Q: The target is the B5 domain of the phenylalanine--tRNA ligase beta subunit from Thermobifida fusca.

Target sequence: VPREPIVVRAGHAGRVAGVDYPVETEIARLRQVGCEVVQEGDTLKVTPPSWRPDLTDPNDLAEEVIRNEGYENIPA

Starting nanobody, numbered sequentially along the chain: QVQLQESGGGLVQPGGSLRLSCAASGFTISTYFLRWYRQAPGEEREFVAFIGLRASLTNYADSVKGRFTISRDNGKNTLYLQMNSLKPEDTAVYFCVAVDRYSDESWGQGTQVTVSS

Predicted structure:
């Protein structure tokens, strides 16, 4: 069954974590977990892989980015 | 309307413990990232702790690691901060923060914690 893309604002994961992740980093980490990612302006269209039915919401995606990128730059 | 209300602050001696609660209303916290911040007089707000959607994703400021524990109870729509081995430098107003799917932050009004002998 085809997965519909999840639409998120570019930079959402960094905003959530309070860390300035470049959008390129956000995209790379989503692709690293198996997602297809297309950037359209200031939004990302993210299609999770079939083996990740748990990824359904922008915050699910943000959690994956944060888990894989880490917290080395704790916000002030 | 999204609202957060902290409670559990107070005066405690060094070495003591407090448990802060942050009750959410107007939304359910299950899809929100949650944080604790604190601010001492004349200082900038300082990150204390973060908890992700799943309880296993947590992070703490170095100054509180091993002493503070963040937790969430989605069934009670409440965020907690267990603070043990309190020190005078932990004196601050503590704020809870919720971050939604659109990157919007909602802040509580704060609860005062004072650690003094």
């Amino acid at each position: 069954v085809p997965r519909e893309p999840i639409v998120v604002r570019a930079g959402h994961a960094g905003r959530v974590a309070g860390v300035d992740y470049p959008v390129e980093t956000e995209i790379a980490r989503l692709r690293q977990v198996g997602c297809e990612v297309v950037q359209e302006g200031d939004t990302l269209k993210v299609t999770p892989p079939s083996w990740r039915p748990d990824l359904t919401d922008p915050n699910d995606l943000a959690e994956e980015v944060i888990r894989n990128e880490g917290y080395e730059n704790i916000p002030a | 309307q999204v609202q957060l209300q902290e409670s559990g602050g107070g005066l405690v001696q060094p070495g003591g413990s407090l448990r802060l609660s942050c009750a959410a209303s107007g939304f359910t916290i299950s899809t929100y990232f949650l944080r604790w911040y604190r601010q001492a007089p004349g200082e900038e707000r300082e990150f204390v702790a973060f908890i992700g959607l799943r309880a296993s994703l947590t992070n703490y400021a170095d100054s509180v690691k091993g002493r503070f524990t963040i937790s969430r109870d989605n069934g009670k729509n409440t965020l907690y901060l267990q603070m043990n081995s309190l020190k005078p430098e932990d004196t601050a107003v503590y704020f809870c923060v919720a971050v939604d799917r659109y990157s919007d932050e909602s802040w509580g009004q704060g609860t005062q914690v004072t650690v003094s002998s």

A: Every structure and binding outcome here is a computational prediction, and none comes from an assay.

Q: The first design is L53K/L57V/V99H/D100F. The binder's L53 rests on target N59, D60 and E63, L57 on E63, I66 and R67, and V99 on V16, while D100 only grazes the target. Is predicted binding tightened or loosened?

A: Loosened, and greatly, by the look of it. No reliable bound structure emerges. Disturbing several nonpolar contacts together may be the cause, but no single change can be blamed.

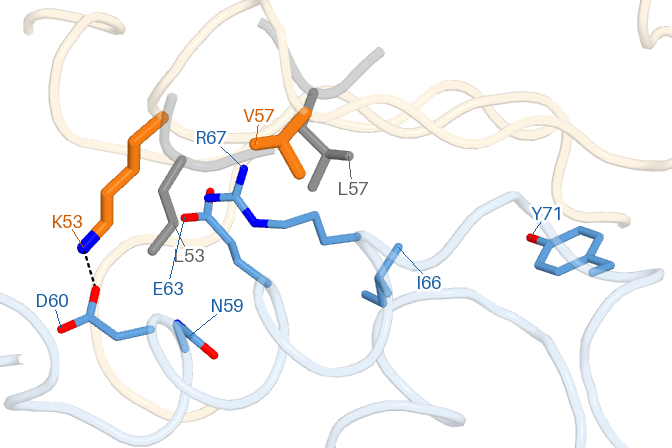
L53K and L57V near target N59, E63 and I66, with old side chains gray, new ones orange and target residues blue. In every panel, a dashed line is a polar contact in that particular model; a bond that most other predictions lack is treated as absent in the text.

Q: In the binder, F33 lies against target V16, N59, A62, E63 and I66, and F50 against I66. R101 forms a salt bridge with target D57. Does F33Y/F50T/D100Q/R101N weaken or strengthen the modelled grip?

A: It weakens it sharply, leaving the binder's placement uncertain. Plausibly, the added hydroxyls suit the greasy patch around V16 and I66 poorly, and asparagine cannot replace arginine's charge.

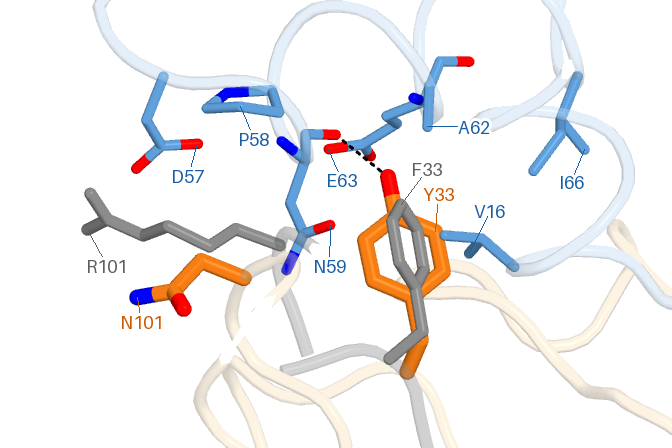
F33Y and R101N beside target V16, D57 and I66.

Q: F33L/L53V alters the binder's ring over target V16 and I66 and its leucine against E63. Rate the expected effect: helps, hurts or neutral?

A: Hurts, plainly, with no dependable complex predicted. Both replacements are nonpolar but smaller, which suggests that size and shape matter in at least one of these positions.

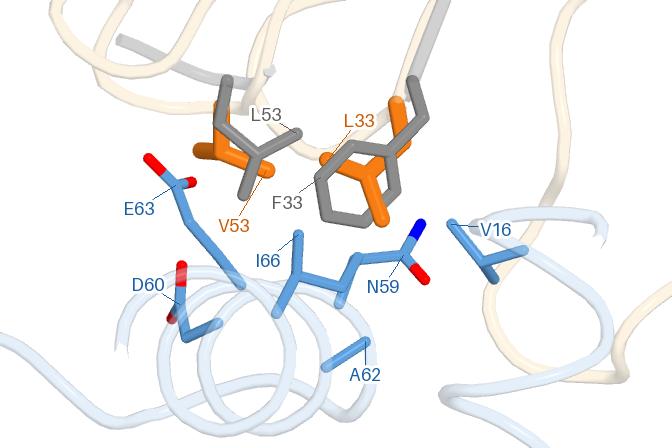
F33L and L53V with target V16, N59, E63 and I66.

Q: The binder's R35 hydrogen-bonds to the backbone of target R15 and V16, and S103 to target H12. Is R35L/F50L/R101Y/S103W, which also changes the contacts with I66 and D57, a predicted improvement over the best design so far?

A: No, it's a long step backward, and the model settles on no binding arrangement. Leucine cannot donate R35's hydrogen bonds, tyrosine cannot form R101's salt bridge, and tryptophan may crowd the site. Any of these could contribute.

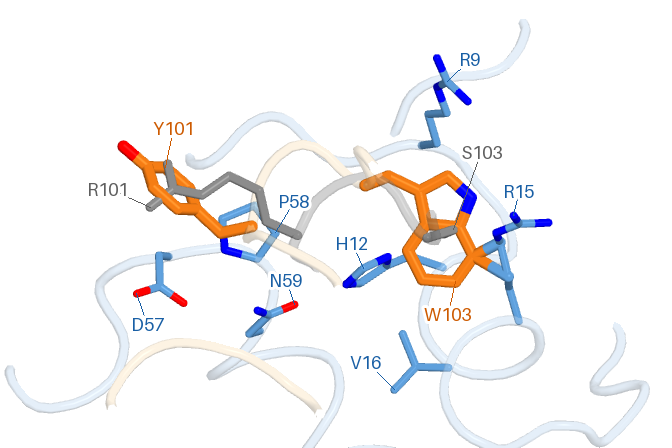
S103W and R101Y near target H12, R15 and D57.

Q: R35K changes only the binder arginine that reaches the backbone of target R15 and V16. Does it reduce predicted binding?

A: No, it increases it greatly, and R35K is carried forward. Lysine keeps the hydrogen bond to V16's backbone, though not R15's, and the binder's F50 now touches V16. Its compact charged tip may fit the end of this target helix better than arginine's broad one, letting the surfaces close up.

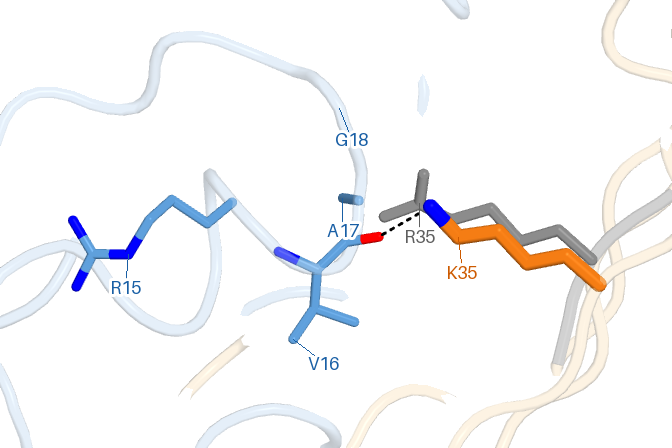
R35K beside target R15, V16 and A17.

Q: The binder's T31 has a backbone hydrogen bond with target N59, and the binder's own N59 leans on target Y71. D100 skims the surface, and R101 meets target D57 and P58. Say whether T31S/N59R/D100E/R101M raises predicted binding.

A: It doesn't; it lowers it steeply, with no trustworthy docking. Methionine has much of arginine's length but no charge to pair with D57. That is one candidate explanation among these changes.

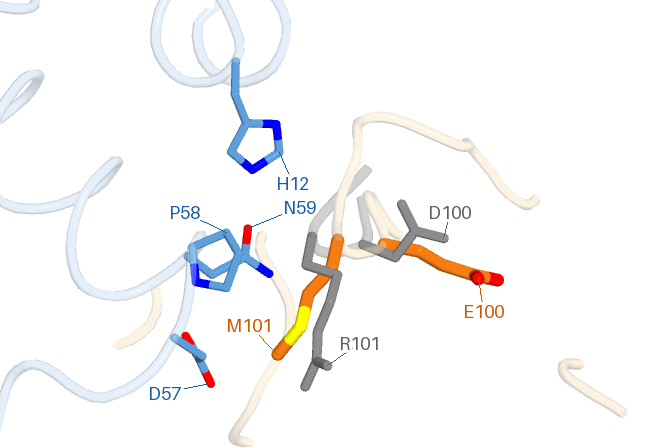
R101M and D100E near target H12, D57 and P58.

Q: The binder's L53 nestles against target N59, D60 and E63, with a backbone hydrogen bond to E63. With L53F, is modelled binding tightened or loosened?

A: Much loosened, it appears, and no credible complex remains. This change stands alone, so the loss belongs to position 53. A rigid ring probably cannot fit against the helix as leucine does.

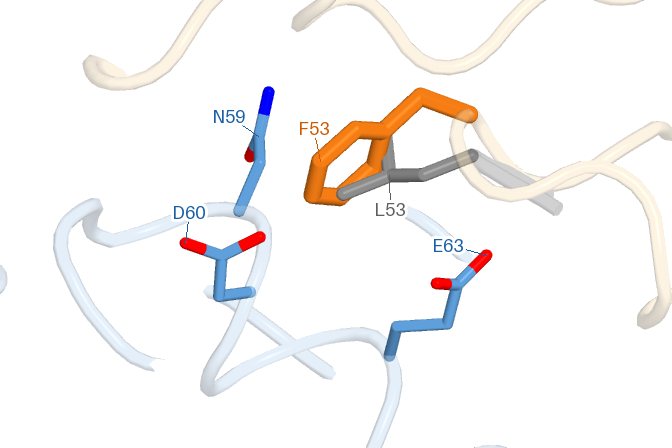
L53F against target N59, D60 and E63.

Q: The binder's L57 now contacts target E63 and I66, while V99 touches V16 and makes a backbone hydrogen bond with target N59. Does L57R/V99P weaken or strengthen the predicted grip?

A: It weakens it severely, and the binding position is unresolved. Arginine would bring positive charge near the target's R67, while proline lacks a backbone NH and could bend CDR3. Either might be responsible.

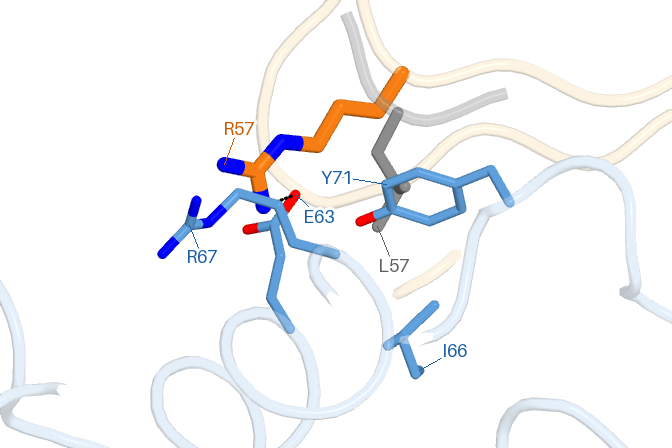
L57R near target E63, I66 and R67.

Q: F33N/Y102N replaces the binder's ring over target V16 and I66, plus a tyrosine with a backbone hydrogen bond to target R9. Helps, hurts or neutral in the predictions?

A: Hurts badly, with no convincing bound model. I suspect position 33, since a small polar amide would cover that nonpolar patch poorly, but the pair isn't separated.

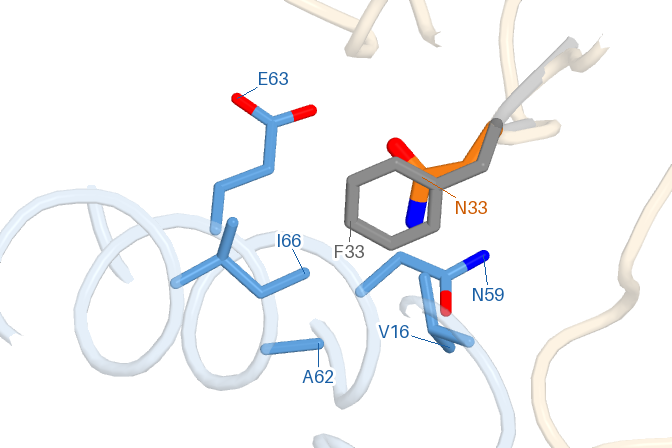
F33N with target V16, A62 and I66.

Q: The binder's T31 bonds to target N59 through the backbone, and S103 hydrogen-bonds to target H12 and R15. Is T31N/S103A expected to improve on the best design so far?

A: Yes, a clear improvement, and both changes are kept. N31 retains the backbone bond and adds a hydrogen bond to target D57. A103 loses serine's bonds but still rests on R15. The new bond may explain the gain, though either change could matter.

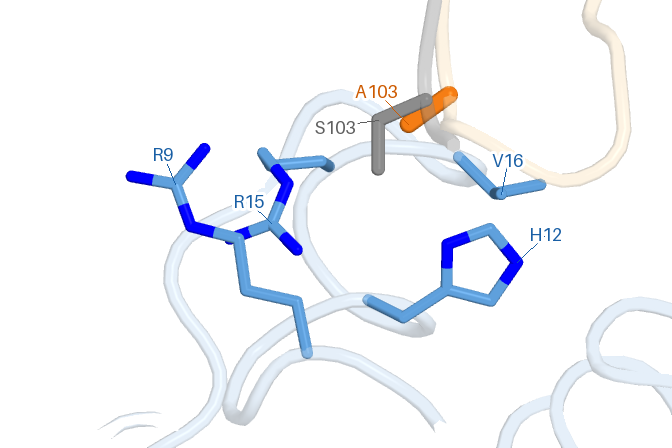
S103A near target H12, R15 and V16.

Q: F33V/R54Y/R101S/Y102R alters the binder's ring over V16 and I66, its salt bridges from R54 to target E63 and from R101 to target D57, and a tyrosine that brushes H12. Does it reduce predicted binding?

A: Yes, heavily. V33 reaches only target V16 and N59, Y54 hardly meets the helix, S101 keeps just P58, and R102 stays peripheral. Losing both salt bridges and much of the ring's coverage probably accounts for it.

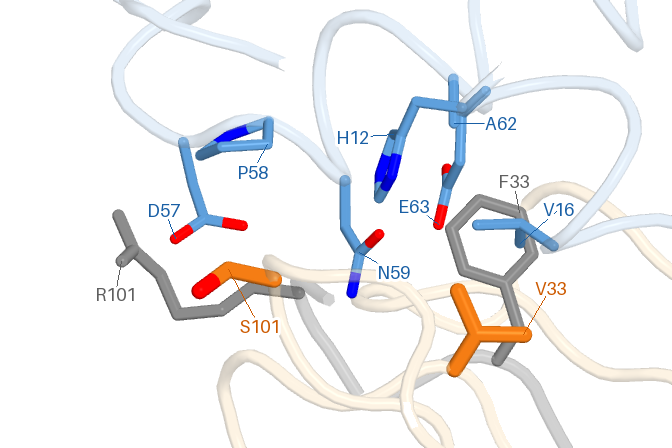
F33V and R101S with target V16, D57, P58 and N59.

Q: The binder's L57 lies along target E63, I66 and R67, and Y102 scarcely reaches H12. Say whether L57I/Y102D raises modelled binding.

A: It doesn't; binding is about flat, so neither is adopted. I57 keeps those contacts and adds target Y71, while D102 remains marginal. The binder's S56 gains a hydrogen bond to R67, but R54 loses its backbone bond to E63, perhaps an even trade.

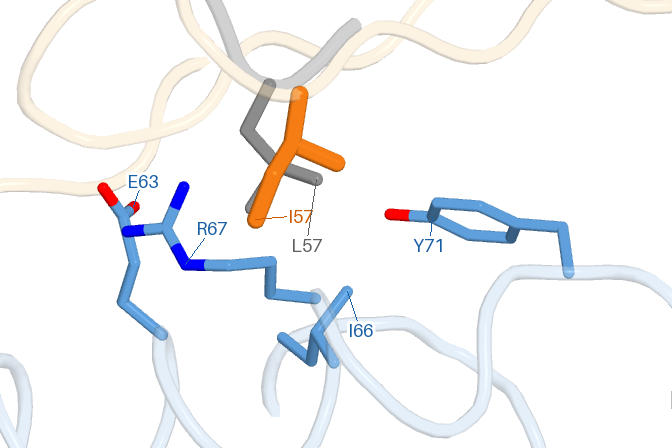
L57I beside target E63, I66, R67 and Y71.

Q: With Y102D alone, at that glancing contact with target H12, is predicted binding tightened or loosened?

A: Seemingly neither, and tyrosine stays. Aspartate makes equally little contact, so this side chain probably contributes little to the interface.

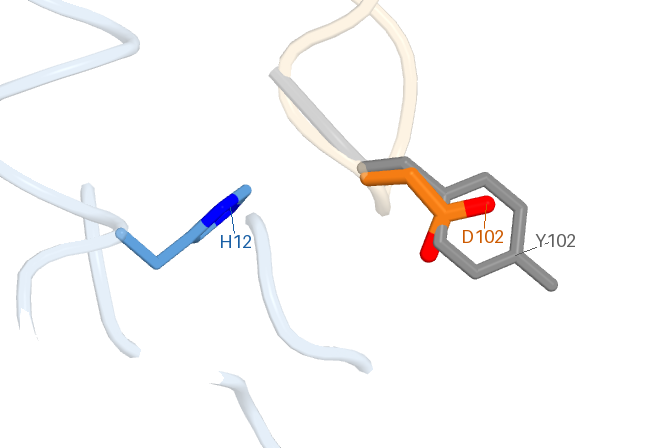
Y102D near target H12.

Q: The binder's I29 and A55 have no lasting target contact, Y32 grazes target N59, and L57 meets E63, I66 and R67. Does I29F/Y32N/A55G/L57I weaken or strengthen the computed grip?

A: It plainly strengthens it, and all four are carried forward. The contacts don't explain why: F29, N32 and G55 gain none, I57 drops I66, and the binder's R54 loses its backbone bond to E63. Since L57I made little difference alongside Y102D, the others may help by shaping the loops, but none is isolated.

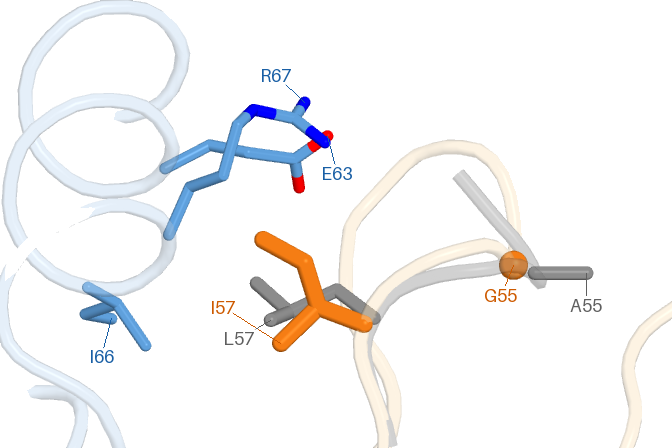
L57I and A55G near target E63, I66 and R67.

Q: F33S/K35F/L53N/R101V changes the binder's ring over I66, its hydrogen bond to V16's backbone, its leucine against E63 and its salt bridge to D57. Rate the predicted effect: helps, hurts or neutral?

A: Hurts greatly, and no firm picture of the complex results. Nonpolar contacts turn polar while charged ones turn nonpolar, so each site probably gets the opposite of what suits it.

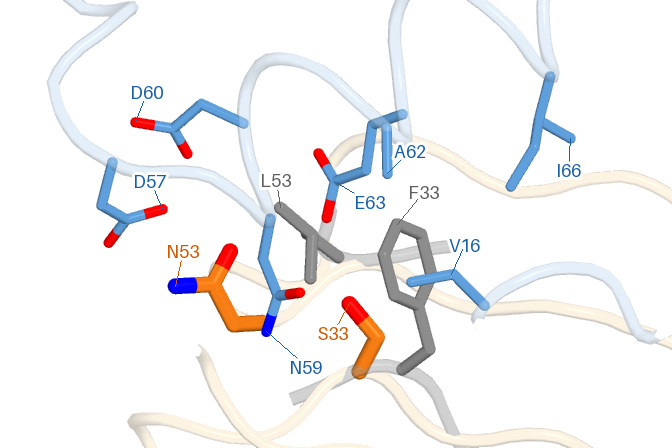
F33S and L53N with target V16, N59, E63 and I66.

Q: The binder's D100 now makes a backbone hydrogen bond with target N59. Is D100W a predicted improvement over the best design so far?

A: No, it's a large step backward. W100 loses that bond and only brushes target H12 and N59. The binder's R101 gains a backbone bond to H12, but V99 comes off V16. The bulky ring, or the loss of aspartate, likely shifts CDR3.

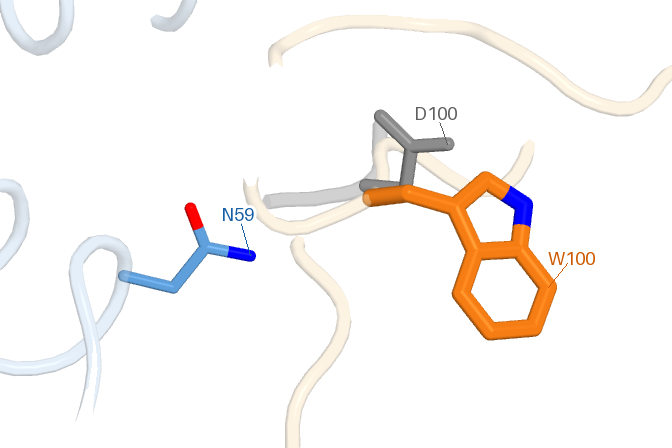
D100W beside target N59.

Q: Which design comes out best overall?

A: The one carrying I29F/T31N/Y32N/R35K/A55G/L57I/S103A. It is predicted to bind far better than the start, and its interface is modelled with confidence.

Final sequence: QVQLQESGGGLVQPGGSLRLSCAASGFTFSNNFLKWYRQAPGEEREFVAFIGLRGSITNYADSVKGRFTISRDNGKNTLYLQMNSLKPEDTAVYFCVAVDRYADESWGQGTQVTVSS

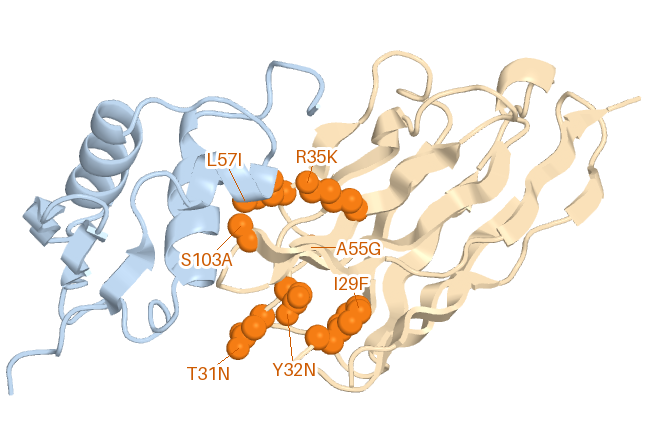
The whole final complex, with the target pale blue, the binder pale orange and side chains that differ from the start as orange spheres.

Q: What does this target want from a binder?

A: The predictions favor nonpolar cover for its helices, flanked by well-placed positive charges. The binder's F33 spans target V16, N59, A62, E63 and I66, and every design replacing it fares worse, though always alongside other changes. Position 53 favors leucine against target N59 and E63, while 57 accepts leucine or isoleucine. V99 covers V16, and the binder's F50, N59 and F47 extend the contact to target Y71 and P75.

The best-supported gain is lysine at binder position 35, bonding to V16's backbone. R101 pairs with target D57 and R54 with E63, while N31, V99 and D100 make backbone hydrogen bonds with target N59. N31's extra bond to D57 is absent from the final model, so it is less certain. Position 102 tolerates aspartate, and 103 can do without serine's hydroxyl.

The predictions argue most directly against phenylalanine at 53 and tryptophan at 100. Less directly, they disfavor a smaller or more polar residue at 33, removing the charge at 101, and replacing several central contacts at once.